Engineer: The surface this nanobody covers includes an acidic helix, a neighbouring strand and nearby loops of a MoaD/ThiS family protein from Halobacteria.

The target sequence is: MVGHQTQNHFGRTATSRRGRRLQTMEVHFDFFGPMRDAVGRKRVTRTFDGTTTVDAALESLCVAFDGLTDHLRDDDGGWTRQVTVTVDGTNVRQLDGYGTTLSDGDVVRLAPPVVGG

The starting nanobody is: EVQLVESGGGLVQPGGSLRLSCAASGFTFSNNFMAWYRQAPGKGRELVAGIINNRQPFYADSVKGRFTISRDNAKNTLYLQMNSLRPEDTAVYYCAARPLSTGYGESSPYYWGQGTLVTVSS

Backbone model:
């Protein structure tokens, strides 16, 4: 009748009443082109406490790596349209844009536009 | 109309503390990035600390362990507690806010306060 997620009352157990929020999540950021040069490596992994979005995660990156600001932002402080942002291979424009929710283990790729010259 | 008004700056000796406040009005307080930036003379504006909504603060390496960002939603106010101040913390401190996207929209711009001067000197 009851589930086996640590019961007792109320759910209470040898562990806890309130389910543990083992809610740290890791997001992997892959950088290409000038952004890779600014960061100094291809991949950075960031840990977040609970749910986050692409928008919030990019803010966190710019705090950690000041050199990204000139590559990721327009003059008004918003995100430039010239950088392609994908989550697990899908462009965020096909998802919820910068409001796209991230999950544990997601790979966010930041790539410059394809330039023919 | 978005308004951000900073207060709490002043002159303080090295090792001292100040608490900056930023009163915010004119936007929805529930889904935004708020931050403190600073600009020292002759330098560019740099991010000092930020907080996404009310949950996850983050800090520039130069201030970690000394500064604490926080928000009071009932008062629509952002705070920066600055402890163990050093002469290199001297700058104009700006409150900034950027509404976060909740859907398919483009990213929002930053909105800025007028700044409050902090001078750390003997």
């Amino acid at each position: 009748m009851v589930g086996h997620q640590t019961q007792n009352h109320f759910g209470r157990t040898a562990t806890s009443r309130r389910g543990r929020r083992l809610q740290t999540m890791e997001v992997h950021f892959d950088f290409f082109g000038p952004m890779r040069d600014a960061v100094g490596r291809k991949r950075v992994t960031r840990t977040f406490d609970g749910t986050t979005t692409v928008d919030a995660a990019l803010e966190s990156l710019c705090v950690a790596f000041d050199g990204l600001t000139d590559h990721l932002r327009d003059d008004d402080g918003g995100w430039t349209r010239q950088v392609t942002v994908t989550v697990d291979g899908t462009n965020v424009r096909q998802l919820d844009g910068y409001g796209t929710t991230l999950s544990d283990g997601d790979v966010v790729r930041l790539a410059p536009p394809v330039v023919g010259g | 109309e978005v308004q951000l008004v900073e207060s709490g700056g002043g002159l303080v000796q090295p090792g001292g503390s100040l608490r900056l406040s930023c009163a915010a009005s004119g936007f929805t307080f529930s889904n935004n990035f708020m931050a403190w930036y600073r600009q020292a003379p002759g330098k560019g504006r740099e991010l000092v600390a930020g907080i996404i909504n009310n949950r996850q603060p983050f800090y520039a390496d130069s201030v970690k362990g000394r500064f604490t960002i926080s928000r009071d939603n009932a008062k629509n106010t952002l705070y920066l507690q600055m402890n163990s101040l050093r002469p290199e913390d001297t700058a104009v401190y700006y409150c900034a806010a950027r509404p976060l996207s909740t859907g398919y929209g483009e990213s929002s711009p930053y909105y800025w306060g007028q700044g409050t001067l902090v001078t750390v000197s003997s």

How do they meet?

Analyst: Every structure here is predicted, and every binding outcome is inferred from those predictions, with nothing measured. Numbering runs sequentially along each chain, without an antibody scheme. The binder's F33, L47, I52 and F58 lie against the target helix, around A56, E59 and V63. In CDR3, R98 forms salt bridges with target D55 and E59, while other residues reach the target loops bearing D76, W79, R81 and Y98. This design is our first reference.

Engineer: The first round makes two binder substitutions, F58→Y/S107→F, in CDR2 and CDR3. How does it fare?

Analyst: It is far inferior by the score. F58 rests on target E59, S60 and V63, while S107 hydrogen-bonds to the backbone of target W79. The variant has no reliable pose. Phenylalanine lacks serine's hydroxyl, but either substitution could be responsible.

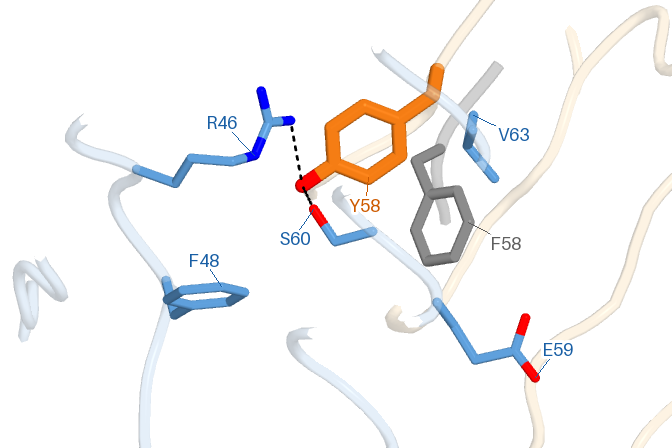
F58→Y beside target E59, S60 and V63, with the old side chain gray, the new one orange and target residues blue. The close-ups each come from a single predicted structure, whose polar contacts are dashed; the text follows the consensus of the predictions, so the two can differ.

Engineer: What about I52→P/Q56→W, both in CDR2?

Analyst: By the score, that pair is far inferior. I52 touches target A56 and Q56 touches target F48; afterwards, the binder's placement is uncertain. Proline may distort the backbone, or tryptophan may crowd the target strand.

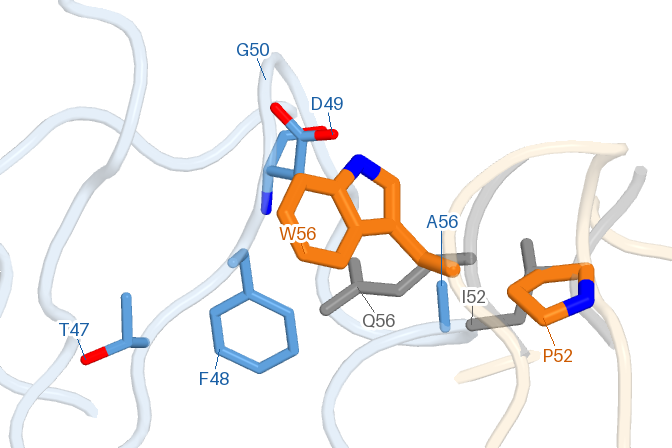
I52→P/Q56→W with target F48, D49 and A56.

Engineer: And F33→M alone, in CDR1?

Analyst: The result is far inferior by the score. The ring lies against target E59, and with methionine no dependable pose emerges. Both side chains are hydrophobic, so the ring's flat, rigid shape probably matters.

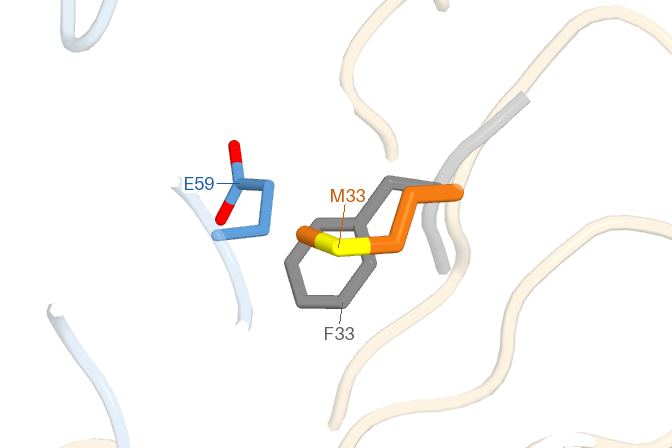
F33→M beside target E59.

Engineer: Next comes F58→M/Y110→K, in CDR2 and CDR3.

Analyst: The score rates it far inferior. In the reference, F58 covers the helix, while Y110 hydrogen-bonds to target E59 and R73 and pairs backbones with D76. The new contacts cannot be trusted. Losing a ring on the helix could hurt, as could placing lysine near target R73.

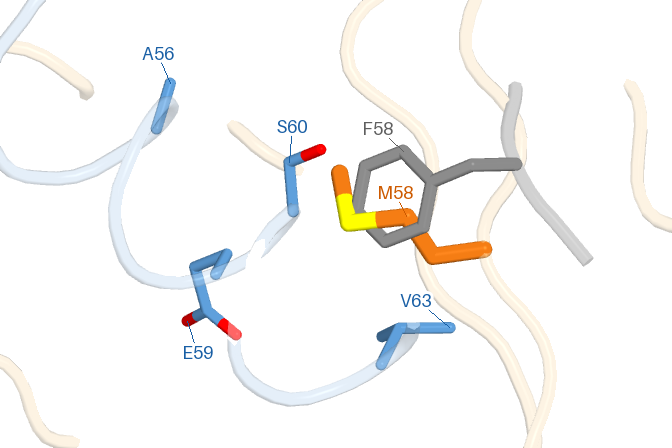
F58→M with target A56, E59, S60 and V63.

Engineer: What does L100→K do in CDR3?

Analyst: It makes the design far inferior by the score. Leucine sits against target D55. Lysine might seem a natural partner for that acid, yet the complex becomes uncertain. Binder R98 already pairs with D55, so nonpolar packing may be more useful here than another positive charge.

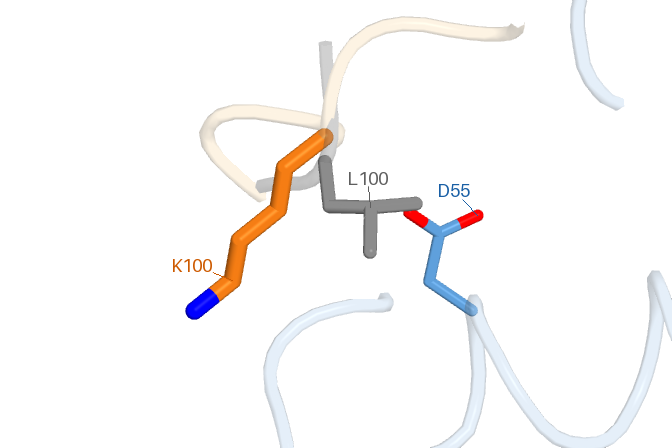
L100→K beside target D55.

Engineer: How about F58→Y with S101→Y in CDR3?

Analyst: Far inferior by the score, with no convincing pose. S101 bonds through its backbone to target D55 and nestles against Y98, where tyrosine may be too large. The added hydroxyl at binder position 58 might also suit the helix poorly; the pair doesn't separate these effects.

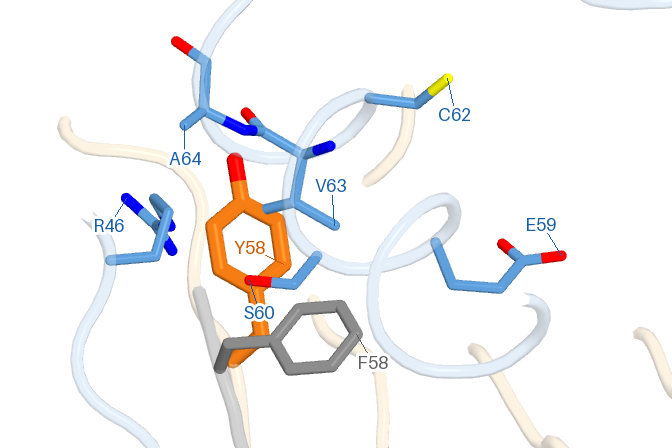
F58→Y with target R46, E59, S60 and V63.

Engineer: And P109→V, farther along CDR3?

Analyst: That is inferior by the score. Proline leans on target D76, whereas valine leaves the placement unresolved. Proline's restricted backbone may help hold the loop in shape.

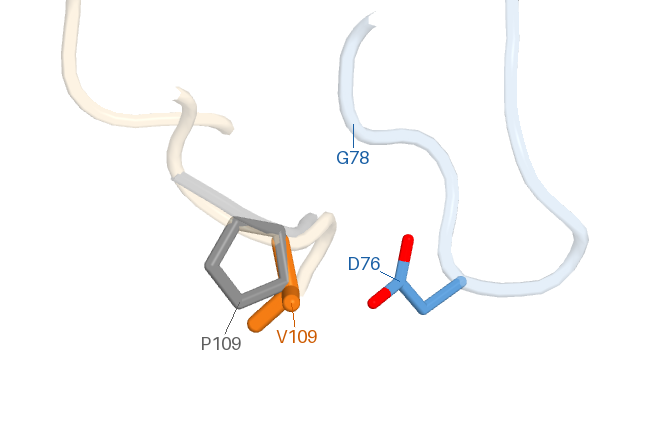
P109→V near target D76 and G78.

Engineer: What happens with Q56→N/E106→G, in CDR2 and CDR3?

Analyst: It comes out far inferior by the score. Q56 meets target F48 and E106 forms a salt bridge with target R81; the variant cannot be placed reliably. Asparagine shortens one side chain and glycine removes the other's charge, and either might matter.

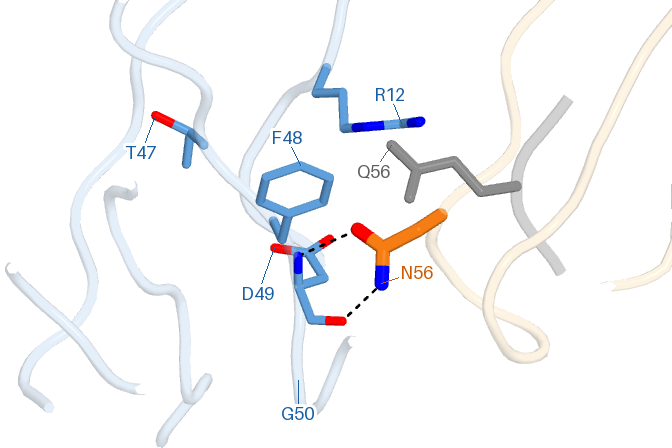
Q56→N with target T47, F48 and D49.

Engineer: What about R55→V in CDR2?

Analyst: This one is superior by the score and becomes the reference. Arginine only grazes target D49 and G50, whereas valine packs against F48. Binder F33 gains contact with target V63, and binder N54 gains hydrogen bonds to the backbones of target D49 and T51. A smaller, uncharged residue may let CDR2 settle more closely.

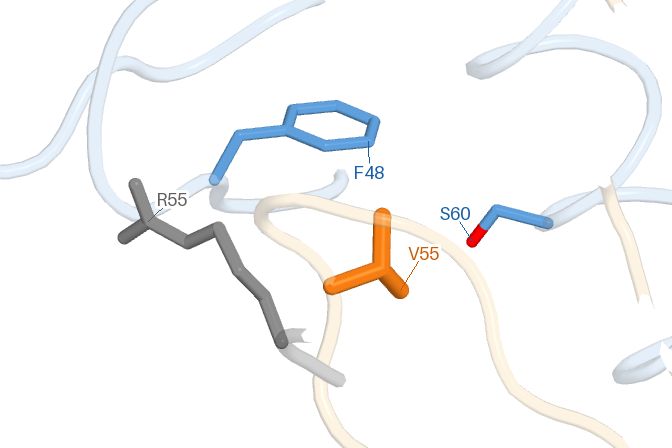
R55→V with target F48 and S60.

Engineer: With V55 carried forward, how does F58→L/S107→D do?

Analyst: By the score it is far inferior. F58 now rests on target V63, and S107 still fits against target W79 and Y98. Neither replacement has dependable contacts. Leucine may cover the helix less well, or aspartate may be costly to bury beside aromatic rings.

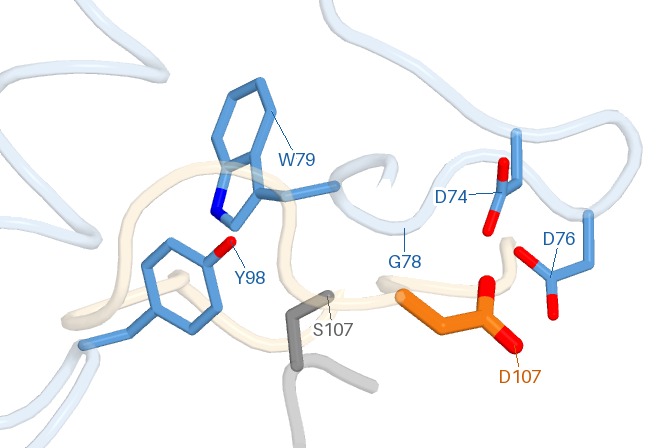
S107→D with target D74, D76, W79 and Y98.

Engineer: And F33→G/L100→K?

Analyst: That combination is far inferior by the score. F33 covers target E59 and V63, and L100 covers target D55 and A56. With both replaced, no clear pose remains. L100→K is already harmful alone, so glycine's share is unknown.

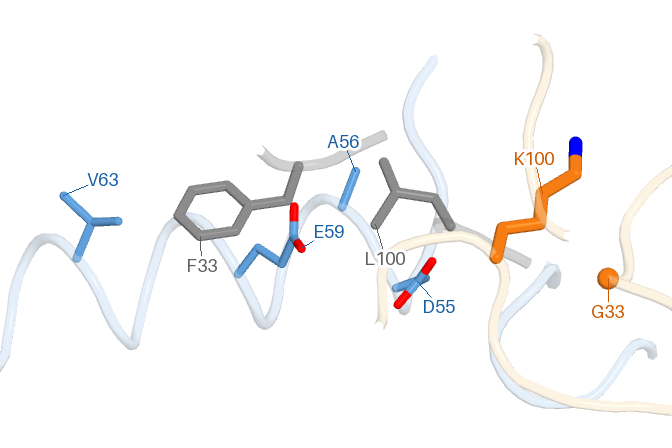
F33→G/L100→K with target D55, A56, E59 and V63.

Engineer: The next round is N54→Y/S101→T, in CDR2 and CDR3.

Analyst: It proves far inferior by the score. N54 bonds to the target backbone at D49 and T51, and S101 sits against target D55 and Y98. The variant's arrangement is uncertain. Both substitutions add bulk, which may disturb these close approaches.

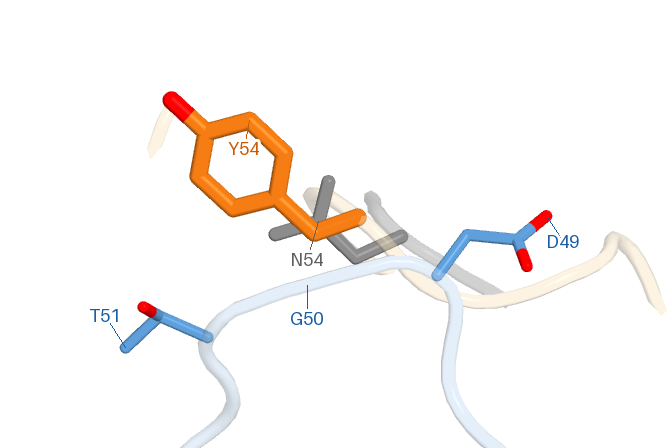
N54→Y beside target D49, G50 and T51.

Engineer: What of Y104→G/E106→D, both in CDR3?

Analyst: The pair is superior by the score, and both enter the reference. Tyrosine lies against target D96; glycine instead makes a backbone-to-backbone hydrogen bond with it. E106, by now only brushing target R81, gives way to an aspartate that forms a salt bridge. Glycine's flexibility and the shorter acid may improve the loop's fit, though neither can be credited alone.

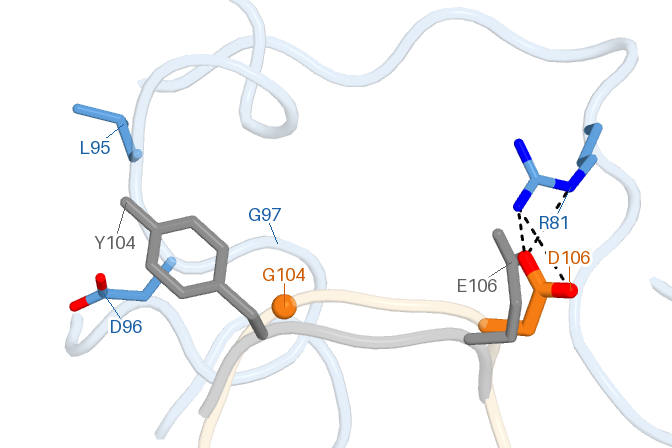
Y104→G/E106→D with target R81 and D96.

Engineer: How does Y110→H compare with that reference?

Analyst: It is inferior by the score. Histidine keeps the backbone pairing with target D76 and adds a bond to G77's backbone, but loses tyrosine's bond to target E59 and packing against R73. Backbone bonds also disappear between binder N54 and target D49, and between binder G103 and target G99. The cost may therefore be spread across the interface.

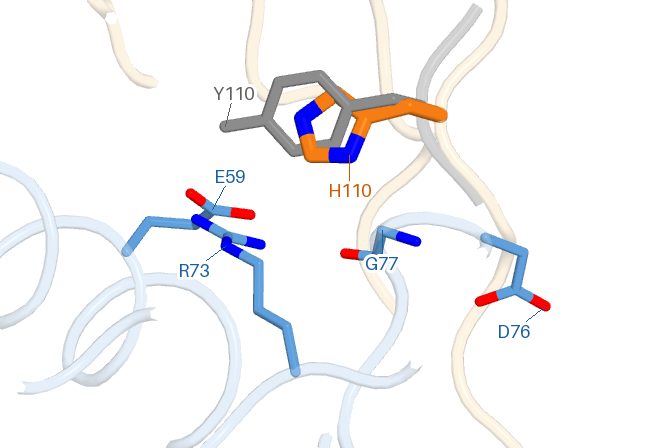
Y110→H with target E59, R73, D76 and G77.

Engineer: And I52→A/N54→K in CDR2?

Analyst: The score marks it far inferior. Isoleucine touches target A56 and E59, while alanine holds no consistent contact. Lysine merely skims target D49 through T51, without asparagine's hydrogen bonds. Binder Q56 gains contact with target D49, but the overall picture suggests a looser CDR2.

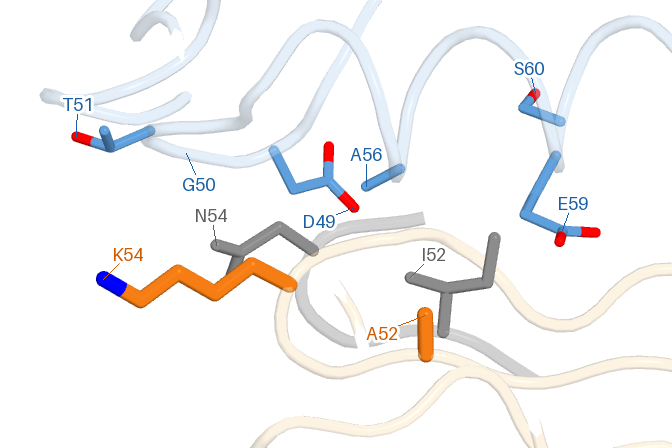
I52→A/N54→K with target D49, T51, A56 and E59.

Engineer: What follows from S101→N/S107→M?

Analyst: A design far inferior by the score. The serines hydrogen-bond to target D55 and W79 respectively, and both touch target Y98. Their replacements yield no trustworthy pose, perhaps because larger side chains push CDR3 out of position.

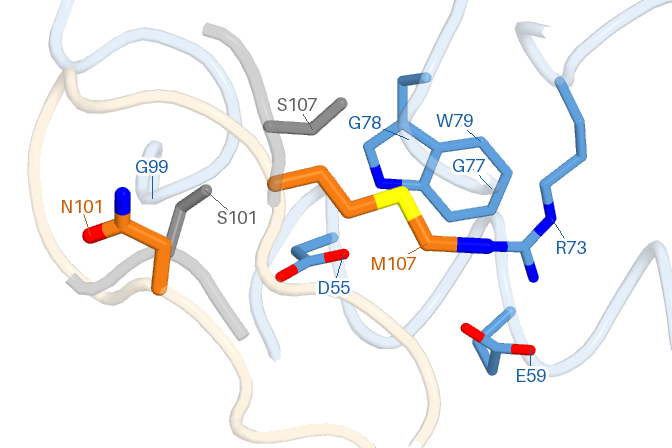
S101→N/S107→M with target D55, G78 and W79.

Engineer: How about V55→G/Y110→M?

Analyst: That is far superior by the score and becomes the reference. Glycine gives up valine's contact with target F48, which binder I52 now reaches. Methionine retains the backbone bond to target D76 and contact with G77, but drops tyrosine's contacts with E59 and R73. In the binder framework, L47 gains target C62, and E46 approaches the like-charged target D66. Binder N54 loses both hydrogen bonds, and I52 leaves target E59.

These contacts don't readily explain so large a gain. The binder may seat differently, with either substitution contributing. The result also cautions against blaming histidine's outcome solely on the lost bond to target E59.

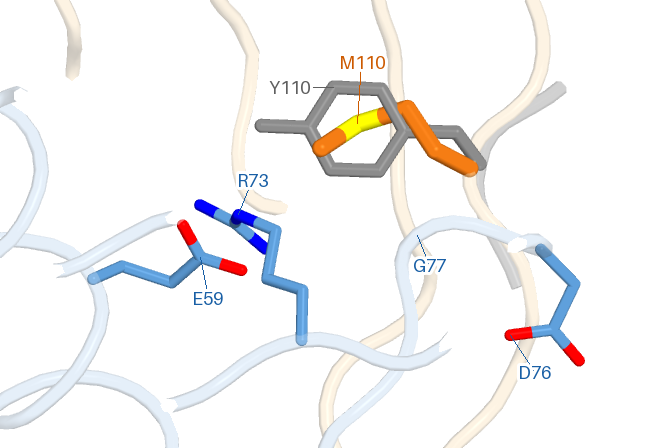
Y110→M with target E59, R73, D76 and G77.

Engineer: And S101→A alone?

Analyst: It is about level by the score, so the reference keeps serine. Alanine loses the side-chain hydrogen bond to target D55 but preserves the backbone one, and touches D55 and Y98. The hydroxyl seems dispensable, and small size may count for more.

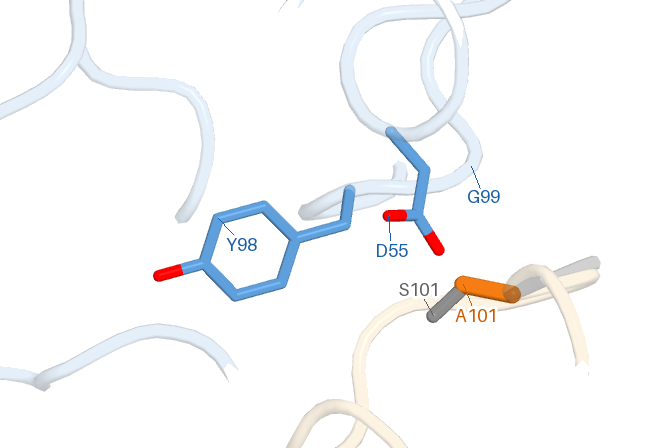
S101→A with target D55, Y98 and G99.

Engineer: What about G103→L/S107→Y in CDR3?

Analyst: By the score, it is inferior. Leucine trades glycine's backbone bond with target G99 for contact with D96. Tyrosine bonds to target D76 and touches G78, giving up serine's contacts with W79 and Y98. The new interactions apparently don't make up for the old ones, though each substitution's share is unknown.

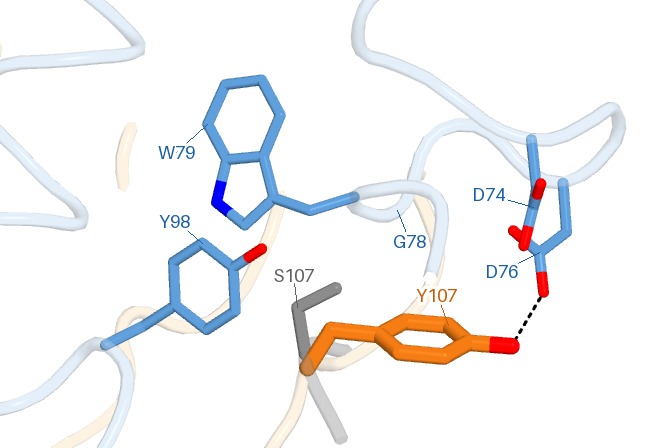
S107→Y with target D76, G78, W79 and Y98.

Engineer: Which design is best overall?

Analyst: The one carrying R55→G/Y104→G/E106→D/Y110→M. It is far superior to the start by the score, and its interface is predicted with confidence.

Its sequence is: EVQLVESGGGLVQPGGSLRLSCAASGFTFSNNFMAWYRQAPGKGRELVAGIINNGQPFYADSVKGRFTISRDNAKNTLYLQMNSLRPEDTAVYYCAARPLSTGGGDSSPMYWGQGTLVTVSS

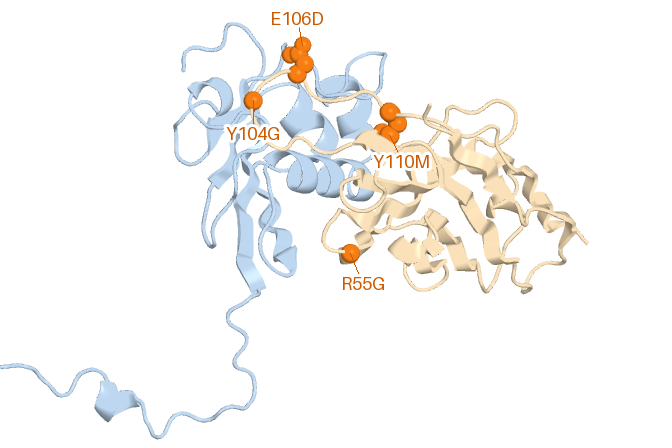
The whole final complex, with the target pale blue, the binder pale orange and side chains that differ from the start as orange spheres.

Engineer: So what does this target want from a binder?

Analyst: The predictions favor hydrophobic cover over the helix and neighbouring target F48, despite the surface's acidity. Binder F33, L47, I52, F58 and L100 supply it, with single substitutions supporting the ring at 33 and leucine over lysine at 100. The modelled salt bridges join binder R98 to target D55 and E59, and binder D106 to target R81, while binder Q56 bonds to the strand's backbone.

In CDR3 they favor small residues that allow backbone hydrogen bonds: serine or alanine at 101, glycine at 103 and 104, and serine at 107. Proline is preferred to valine at 109, and a small, uncharged residue to arginine at binder position 55, with glycine there and methionine at 110 faring best together. They discourage stripping side chains from the helix contact, adding lysine simply because an acid is near, and putting bulk at 101, 103 or 107, although much of that evidence comes from paired substitutions.